The target was a helix-turn-helix domain-containing protein from Enterococcus.

Target sequence: MDTLKLIEKDYATLSLEKAAKQLGYNKNYLSNIIKQKTNKNFSTLLTEQRMKQAKFLIESSTLSIGSIIELVGLKNRTNFYKKFEAIYSKTPSAFRKMTEEP

Starting antibody Fv, numbered sequentially along each chain: VH: EVQLQQSGTVLARPGASVKMSCKASGYTFTNYLTHWVKQRPGQGLEWIGTILIFRGLKSYNQKFKGKAKLTAVTSASTAYMEVSSLTNEDSAVYYCTRQDLRSPISFEYWGQGTSVTVSS VL: DVLMTQTPLSLPVSLGDQASISCRSSQSLLDGDGDNILEWYLQKPGQSPKLLIYKASNLASGVPDRFSGSGSGTDFTLKISRVEAEDLGVYYCFQDKSGKTFGGGTKLEIK

This is the structural model for those sequences.
């Protein structure tokens, strides 16, 4: 449970190593607990949160897509576009235009 | 009127830390990005990092990860930057800037700068 | 990181001259909307930088129309049609397409 709170608050800079260190766990032990409790690995949970926050910024701001990717802690621009389109069925720019129409 | 008032000049010794402030007025502090920018004497500008309070977002230039720490106190409308393990290369003017989420402009308003001098 | 290269490093002028400053990026600054994510700043002696131009060609509020920006992709130019004394200082280009990177600066000074 404390790991999920860390992901919600610190997703932009968090890693499994940082989470384990902050919570006082062995890295492998933490990884196994997360998988048992959520049926997802740590990296999947982290990426889901980062994508959720990126979508929010795309909808609510005029920040460049590159700036949003960086701000939420993602690094691979191509992978972001691919995953965003898979989830939301539009490019980030097209999605933003759709939500900005009066 | 939008204003960013930065804390005063700091004289520090190598190995110390400095925490500088950027007090915002004239806008809802939590809804805006605050950026920090470094300028060494006679040199160009470097982006250090960004904080956005209402979403808990922080982003750092890789060069400054572990060197700079960005925080804020919402009730005081004040952003802070702490620079640790000071060396002569940390001697610079440090600016805070504001970006509106709905603005196409990265650095719309600038503070007056905080001068940090690290003397051996 | 996107590398930003400005030329010249120093640009001596007489008042009333036209000035032209170049900025070249190592990657295209076009975003998905066709906007160039490039800005120009002026830092006058003893002052904080001030925005002149955003999205490569749009003048910021209060900036005189003797300033203009042009270019797309990787090659950008700032022009001053007639240099005035208050235009002296260091000009920086800045990109926000991928990371946040400033050019090295161009000092506009009286010859």
């Amino acid at each position: 449970m404390d790991t999920l709170k860390l992901i919600e608050k610190d997703y932009a800079t968090l890693s499994l190593e940082k989470a384990a260190k902050q919570l006082g766990y062995n890295k492998n032990y933490l990884s196994n607990i997360i998988k048992q409790k959520t049926n997802k690995n740590f990296s999947t949970l982290l990426t889901e949160q980062r994508m959720k926050q990126a979508k929010f910024l795309i909808e609510s701001s005029t920040l460049s897509i590159g700036s949003i990717i960086e701000l939420v802690g993602l690094k691979n621009r191509t992978n972001f576009y691919k995953k965003f389109e898979a989830i939301y069925s539009k490019t980030p720019s097209a999605f933003r235009k759709m939500t900005e129409e009066p | 009127e939008v204003q960013l008032q930065q804390s005063g000049t700091v004289l520090a010794r190598p190995g110390a830390s400095v925490k500088m402030s950027c007090k915002a007025s004239g806008y809802t502090f939590t809804n805006y990005l605050t950026h920090w920018v470094k300028q060494r004497p006679g040199q160009g500008l470097e982006w250090i990092g960004t904080i956005l309070i209402f979403r808990g977002l922080k982003s750092y230039n890789q060069k400054f990860k572990g060197k700079a720490k960005l925080t804020a106190v919402t009730s005081a409308s004040t952003a802070y930057m702490e620079v640790s393990s000071l060396t002569n290369e940390d001697s610079a003017v440090y600016y805070c800037t504001r970006q509106d989420l709905r603005s196409p402009i990265s650095f719309e308003y600038w503070g007056q700068g905080t001068s940090v001098t690290v003397s051996s | 990181d996107v590398l930003m290269t400005q030329t010249p490093l120093s640009l001596p002028v007489s008042l009333g001259d036209q000035a032209s400053i170049s900025c070249r990026s190592s990657q295209s600054l076009l975003d998905g909307d066709g906007d160039n994510i490039l800005e120009w700043y002026l830092q006058k002696p003893g002052q904080s930088p001030k925005l002149l131009i955003y999205k490569a060609s749009n003048l910021a509020s209060g900036v005189p129309d003797r300033f203009s920006g042009s270019g797309s992709g990787t090659d950008f130019t700032l022009k001053i049609s007639r240099v005035e004394a208050e235009d002296l200082g260091v000009y920086y280009c800045f990109q926000d397409k991928s990371g946040k990177t400033f050019g090295g600066g161009t000092k506009l000074e009286i010859k």

The structures and effects described here were all predicted by a model, and none was tested experimentally.

The first candidate changed light-chain K to N at position 97, in CDR-L3, where the lysine lay against the target's R77, positive beside positive. The predicted verdict was neutral for binding, so the starting antibody remained the working design. The asparagine hydrogen-bonded to R77 through the backbone, but lost packing may have offset the relief from repulsion.

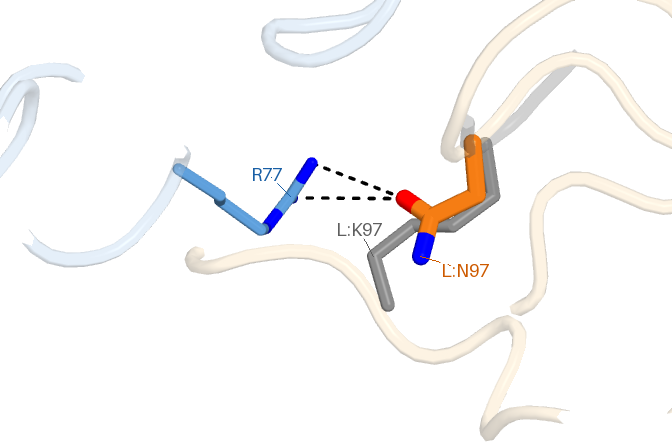
Light-chain K to N at position 97 beside R77, with the old side chain gray, the new one orange and the target blue. In every panel, a dashed line is a polar contact in that particular model; the text follows the consensus of the predictions, so the two can differ.

Next, that same lysine against the target's R77 was replaced by a ring: light-chain K to Y at position 97. The model suggested higher affinity, and this became the working design. The tyrosine packed against R77 and hydrogen-bonded to it through both backbone and side chain. An uncharged, polar ring probably suited the arginine's flat, positive end.

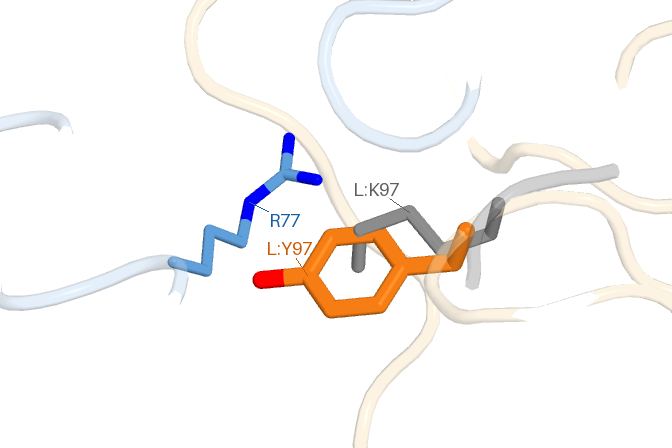
Light-chain K to Y at position 97, with the target's R77.

The following candidate combined heavy-chain L to T at position 57, light-chain G to Y at 32 and light-chain D to E at 33. On the target, the leucine had rested against Y11 and L71, the glycine had grazed S93, and the aspartate had formed a salt bridge with K97. As a result of these substitutions, predicted affinity decreased, and they were dropped. The threonine hydrogen-bonded to Y11 and the tyrosine reached the target's Y81, but the salt bridge vanished, as did a hydrogen bond from light-chain Y97 to the target's R77. Those losses may have outweighed the gains.

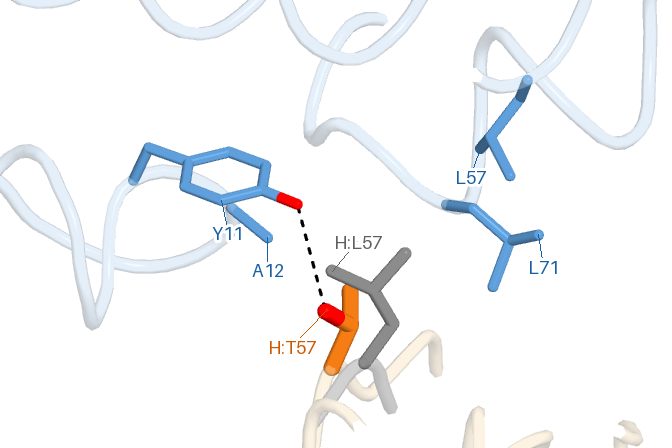
Heavy-chain L to T at position 57, with the target's Y11, A12, L57 and L71.

Then came heavy-chain L to I at position 101, in CDR-H3. The leucine had packed against the target's S61 and L63 and made backbone hydrogen bonds with T62. Once isoleucine was in the sequence, computed affinity was higher, and the working design took it on. It kept S61 and the backbone pairing with T62 but lost L63, while heavy-chain L33 lost the target's L71. The contacts did not explain the gain.

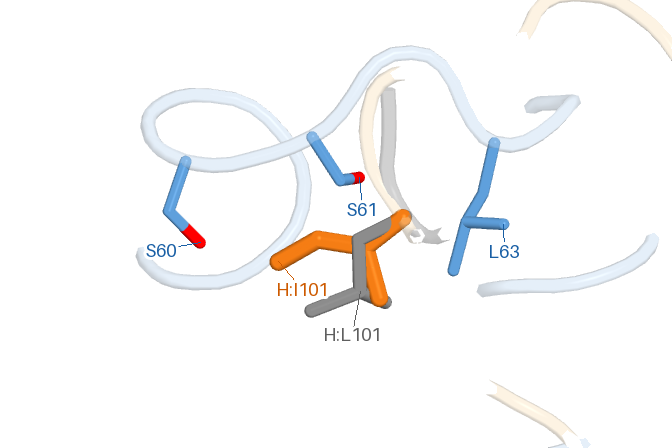
Heavy-chain L to I at position 101, with the target's S60, S61 and L63.

Along the same loop, we come to heavy-chain P to Y at position 104, where the proline had only brushed the target's T62. This candidate was expected to bind about as well as the working design, which stayed unchanged. The ring settled against T62, apparently adding little by itself.

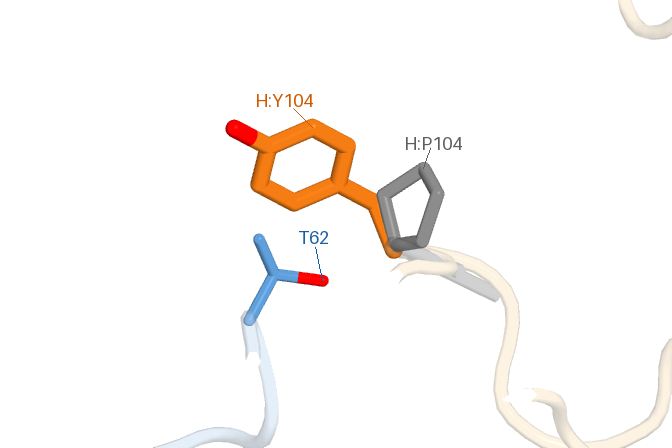
Heavy-chain P to Y at position 104, with the target's T62.

Another candidate joined heavy-chain L to Y at position 33, light-chain G to L at 32 and light-chain Y to F at 97. The old residues had, respectively, packed against the target's L63, skimmed S93 and held R77. Basically, the trio pushed predicted binding far downward and was discarded. The model could not place the antibody reliably. Crowding or the missing hydroxyl might have mattered, but neither was isolated.

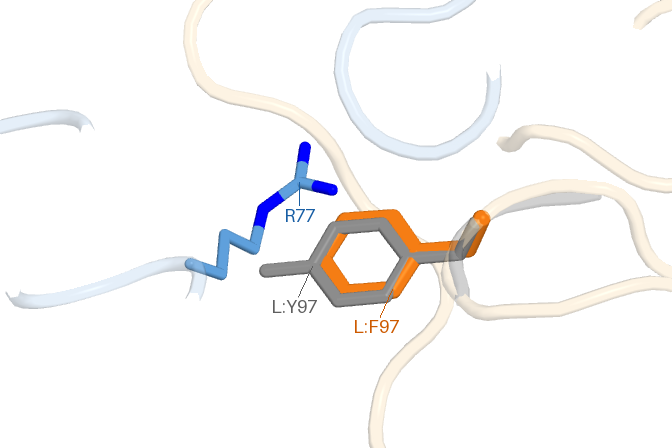
Light-chain Y to F at position 97, with the target's R77.

Next were heavy-chain L to F at position 52, light-chain D to L at 96 and light-chain G to Y at 99. On the target, the leucine had hardly reached L57, the aspartate had hydrogen-bonded to S64 and S67, and the glycine's backbone had bonded to E70. The computed verdict was strongly destabilizing for binding, and the set was dropped. The phenylalanine stayed marginal and the tyrosine packed against E70, while the new leucine kept only the backbone bond to S64. Losing the side-chain bonds to the serines was a plausible cause, though unproven among these combined changes.

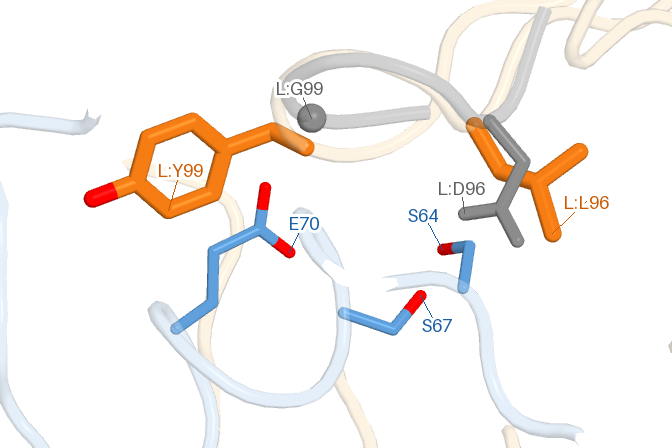
Light-chain D to L at position 96 and G to Y at 99, with the target's S64, S67 and E70.

In CDR-L1, light-chain G to D at position 32 replaced the glycine that grazed the target's S93. The model suggested that affinity stayed where it was, so the glycine remained. The aspartate hydrogen-bonded to the target's Y81, T91 and S93, but those bonds may only have repaid the cost of stripping water from a charge.

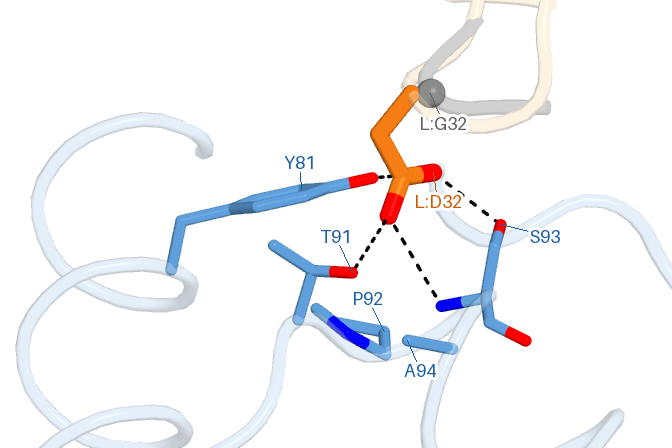
Light-chain G to D at position 32, with the target's Y81, T91 and S93.

In CDR-H2, heavy-chain S to G at position 59 removed a side chain that sat against the target's E70 and L71. Predicted affinity fell as a result, and the serine stayed. Glycine scarcely reached either residue, heavy-chain L57 lost the target's L71, and light-chain G99 lost its bond to E70. The serine seemed to support its neighbours' contacts too.

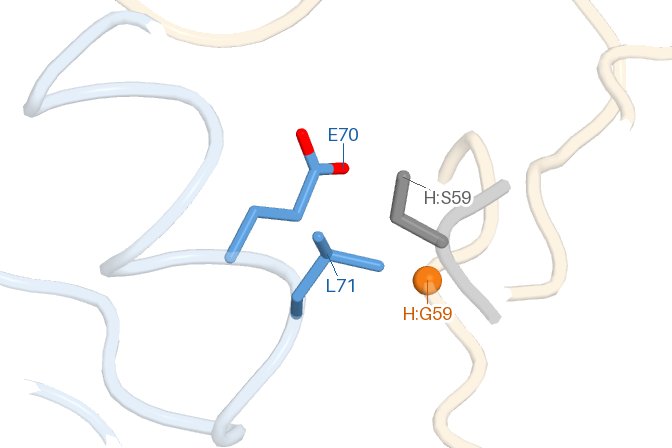
Heavy-chain S to G at position 59, with the target's E70 and L71.

The next candidate carried heavy-chain L to D at position 33, heavy-chain I to V at 101 and light-chain D to S at 33. On the target, the leucine had touched L63, the isoleucine S61 and T62, and the aspartate S93. With these in place, expected affinity was far lower, and none was kept. No trustworthy complex emerged. A charge beside the hydrophobic L63 was one suspect, but the substitutions could not be separated.

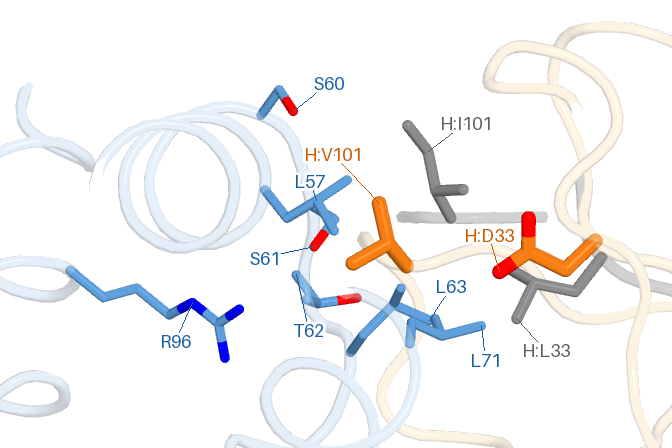
Heavy-chain I to V at position 101 and L to D at 33, laid onto the earlier pose near the target's S61, T62 and L63.

Heavy-chain R to K at position 102 replaced an arginine that lay against the target's S60 and bonded to T62 through the backbone. The candidate was predicted to bind as well as the working design and was not adopted. Lysine lost S60 but kept the backbone bond, which was probably the contact that mattered.

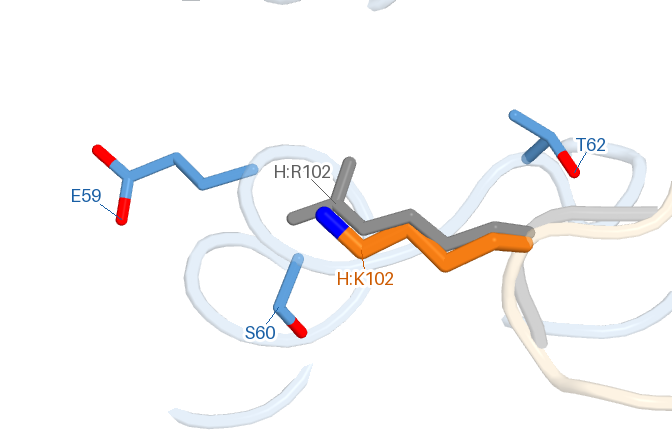
Heavy-chain R to K at position 102, with the target's E59, S60 and T62.

Heavy-chain K to V at position 58 changed a residue only faintly touching the target's E70 and L71. Basically, it moved modelled binding nowhere, and the lysine stayed. Valine made no lasting contact, suggesting a peripheral position.

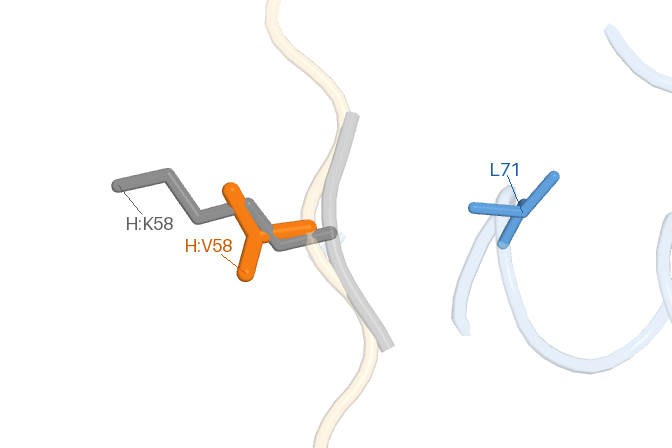
Heavy-chain K to V at position 58, with the target's L71.

Then heavy-chain R to T at position 55 came with heavy-chain S to T at 59 and light-chain Y to L at 97. On the target, the arginine had bonded to Q53 and lain against F56, the serine had met E70 and L71, and the tyrosine had held R77. The predicted verdict was severely destabilizing for binding, and all were rejected. The model found no dependable arrangement, perhaps because several anchors changed together.

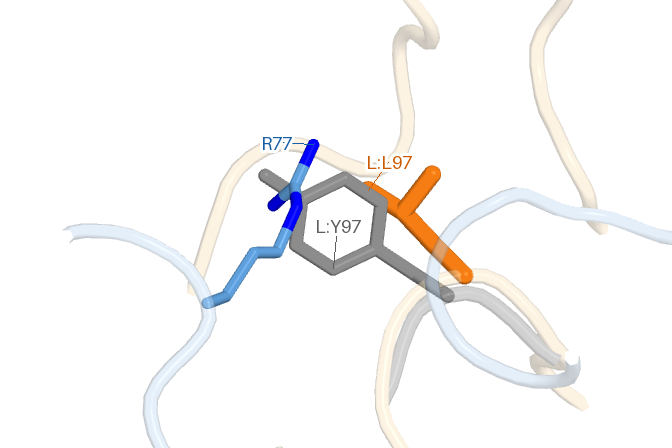
Light-chain Y to L at position 97, with the target's R77.

Heavy-chain S to W at position 59 revisited the serine against the target's E70 and L71. The model suggested lower affinity, so serine was retained. Tryptophan packed against the target's S67 and E70 and hydrogen-bonded to E70, but it left L71, and light-chain G99 again lost its bond to E70. Together with the glycine result, this pointed to a spot sized for a small side chain.

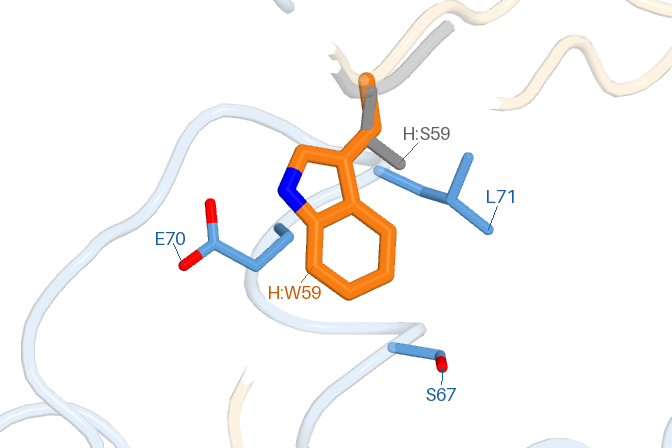
Heavy-chain S to W at position 59, with the target's S67, E70 and L71.

Light-chain Y to E at position 97 exchanged the ring holding the target's R77 for an opposite charge. As a result, computed affinity decreased, and tyrosine stayed. Glutamate formed a salt bridge and kept the backbone bond, but evidently could not make up for the ring's packing.

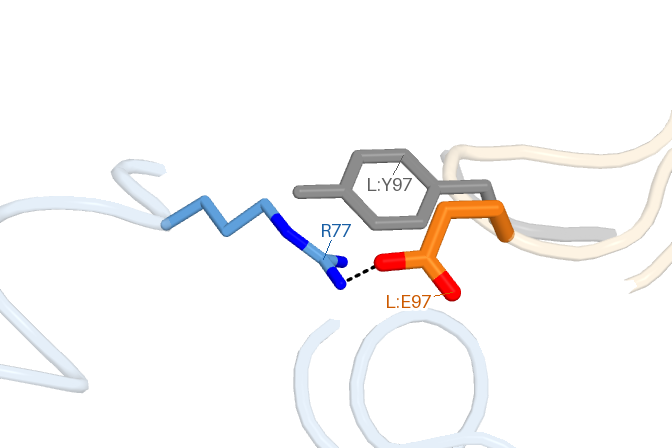
Light-chain Y to E at position 97, with the target's R77.

Light-chain Y to G at position 97 removed that ring from the target's R77 altogether. Once glycine was in, predicted affinity was lower, and the working design stood. Only the backbone bond survived, again suggesting that the tyrosine side chain contributed.

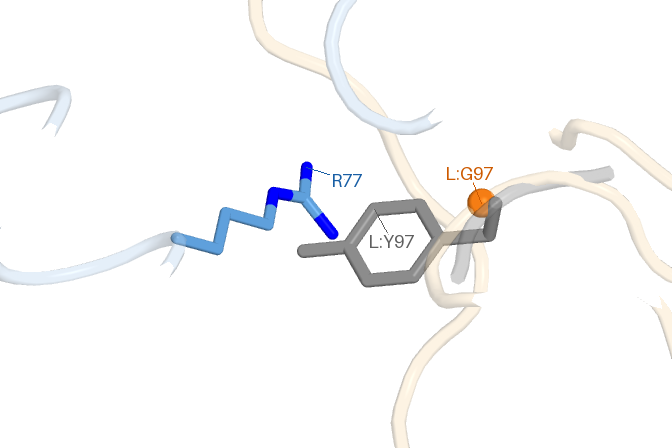
Light-chain Y to G at position 97, with the target's R77.

Another candidate combined heavy-chain R to K at position 55, R to K at 102 and P to Y at 104. On the target, the first arginine had engaged Q53 and F56, the second S60 and T62, and the proline had brushed T62. It was expected to bind more tightly and became the working design. Heavy-chain K55 kept both partners, K102 kept its backbone bond, Y104 packed against T62, and heavy-chain L52 now met the target's L57. The changes at 102 and 104 had each looked neutral alone, so the gain could have come from position 55 or from the combination.

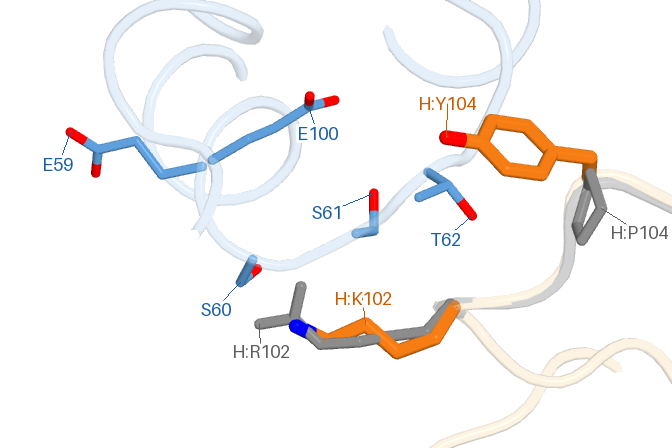
Heavy-chain R to K at position 102 and P to Y at 104, with the target's S60, S61 and T62.

That was the best design overall, with a confidently modelled interface and predicted binding far better than the start. It carried heavy-chain K55, I101, K102 and Y104, and light-chain Y97.

Final sequence: VH: EVQLQQSGTVLARPGASVKMSCKASGYTFTNYLTHWVKQRPGQGLEWIGTILIFKGLKSYNQKFKGKAKLTAVTSASTAYMEVSSLTNEDSAVYYCTRQDIKSYISFEYWGQGTSVTVSS VL: DVLMTQTPLSLPVSLGDQASISCRSSQSLLDGDGDNILEWYLQKPGQSPKLLIYKASNLASGVPDRFSGSGSGTDFTLKISRVEAEDLGVYYCFQDYSGKTFGGGTKLEIK

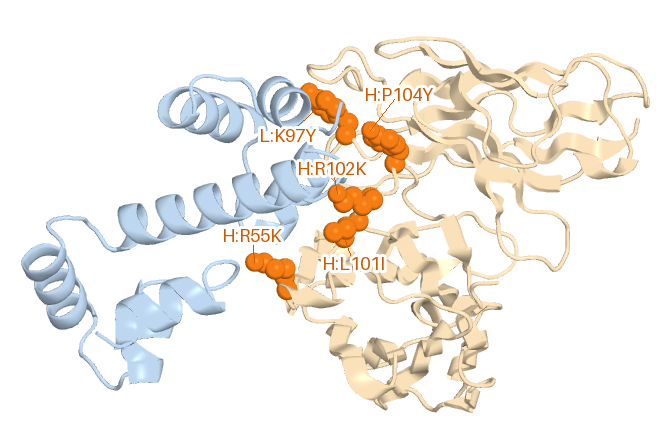
The final complex, with the target pale blue, the binder pale orange and the side chains that differ from the start as orange spheres.

So what did this target want? The predictions favored tyrosine at light-chain 97, both packing against and bonding to the target's R77. They favored a CDR-H3 backbone bonded to the target's T62, with isoleucine at heavy-chain 101, and lysines at heavy-chain 55 and 102 together with tyrosine at 104. The best model also kept hydrophobic heavy-chain L33, F54 and L57 against the target's L63, F56, Y11 and L71, a small heavy-chain S59 beside its E70, and a polar light-chain D96 bonded to its S64 and S67.

The predictions argued against giving up the ring at light-chain 97, even for a salt bridge, and against glycine or tryptophan at heavy-chain 59. Replacing heavy-chain L33 or light-chain D96 looked risky, though only in combinations, and extra hydrogen bonds from light-chain 32 brought no predicted gain.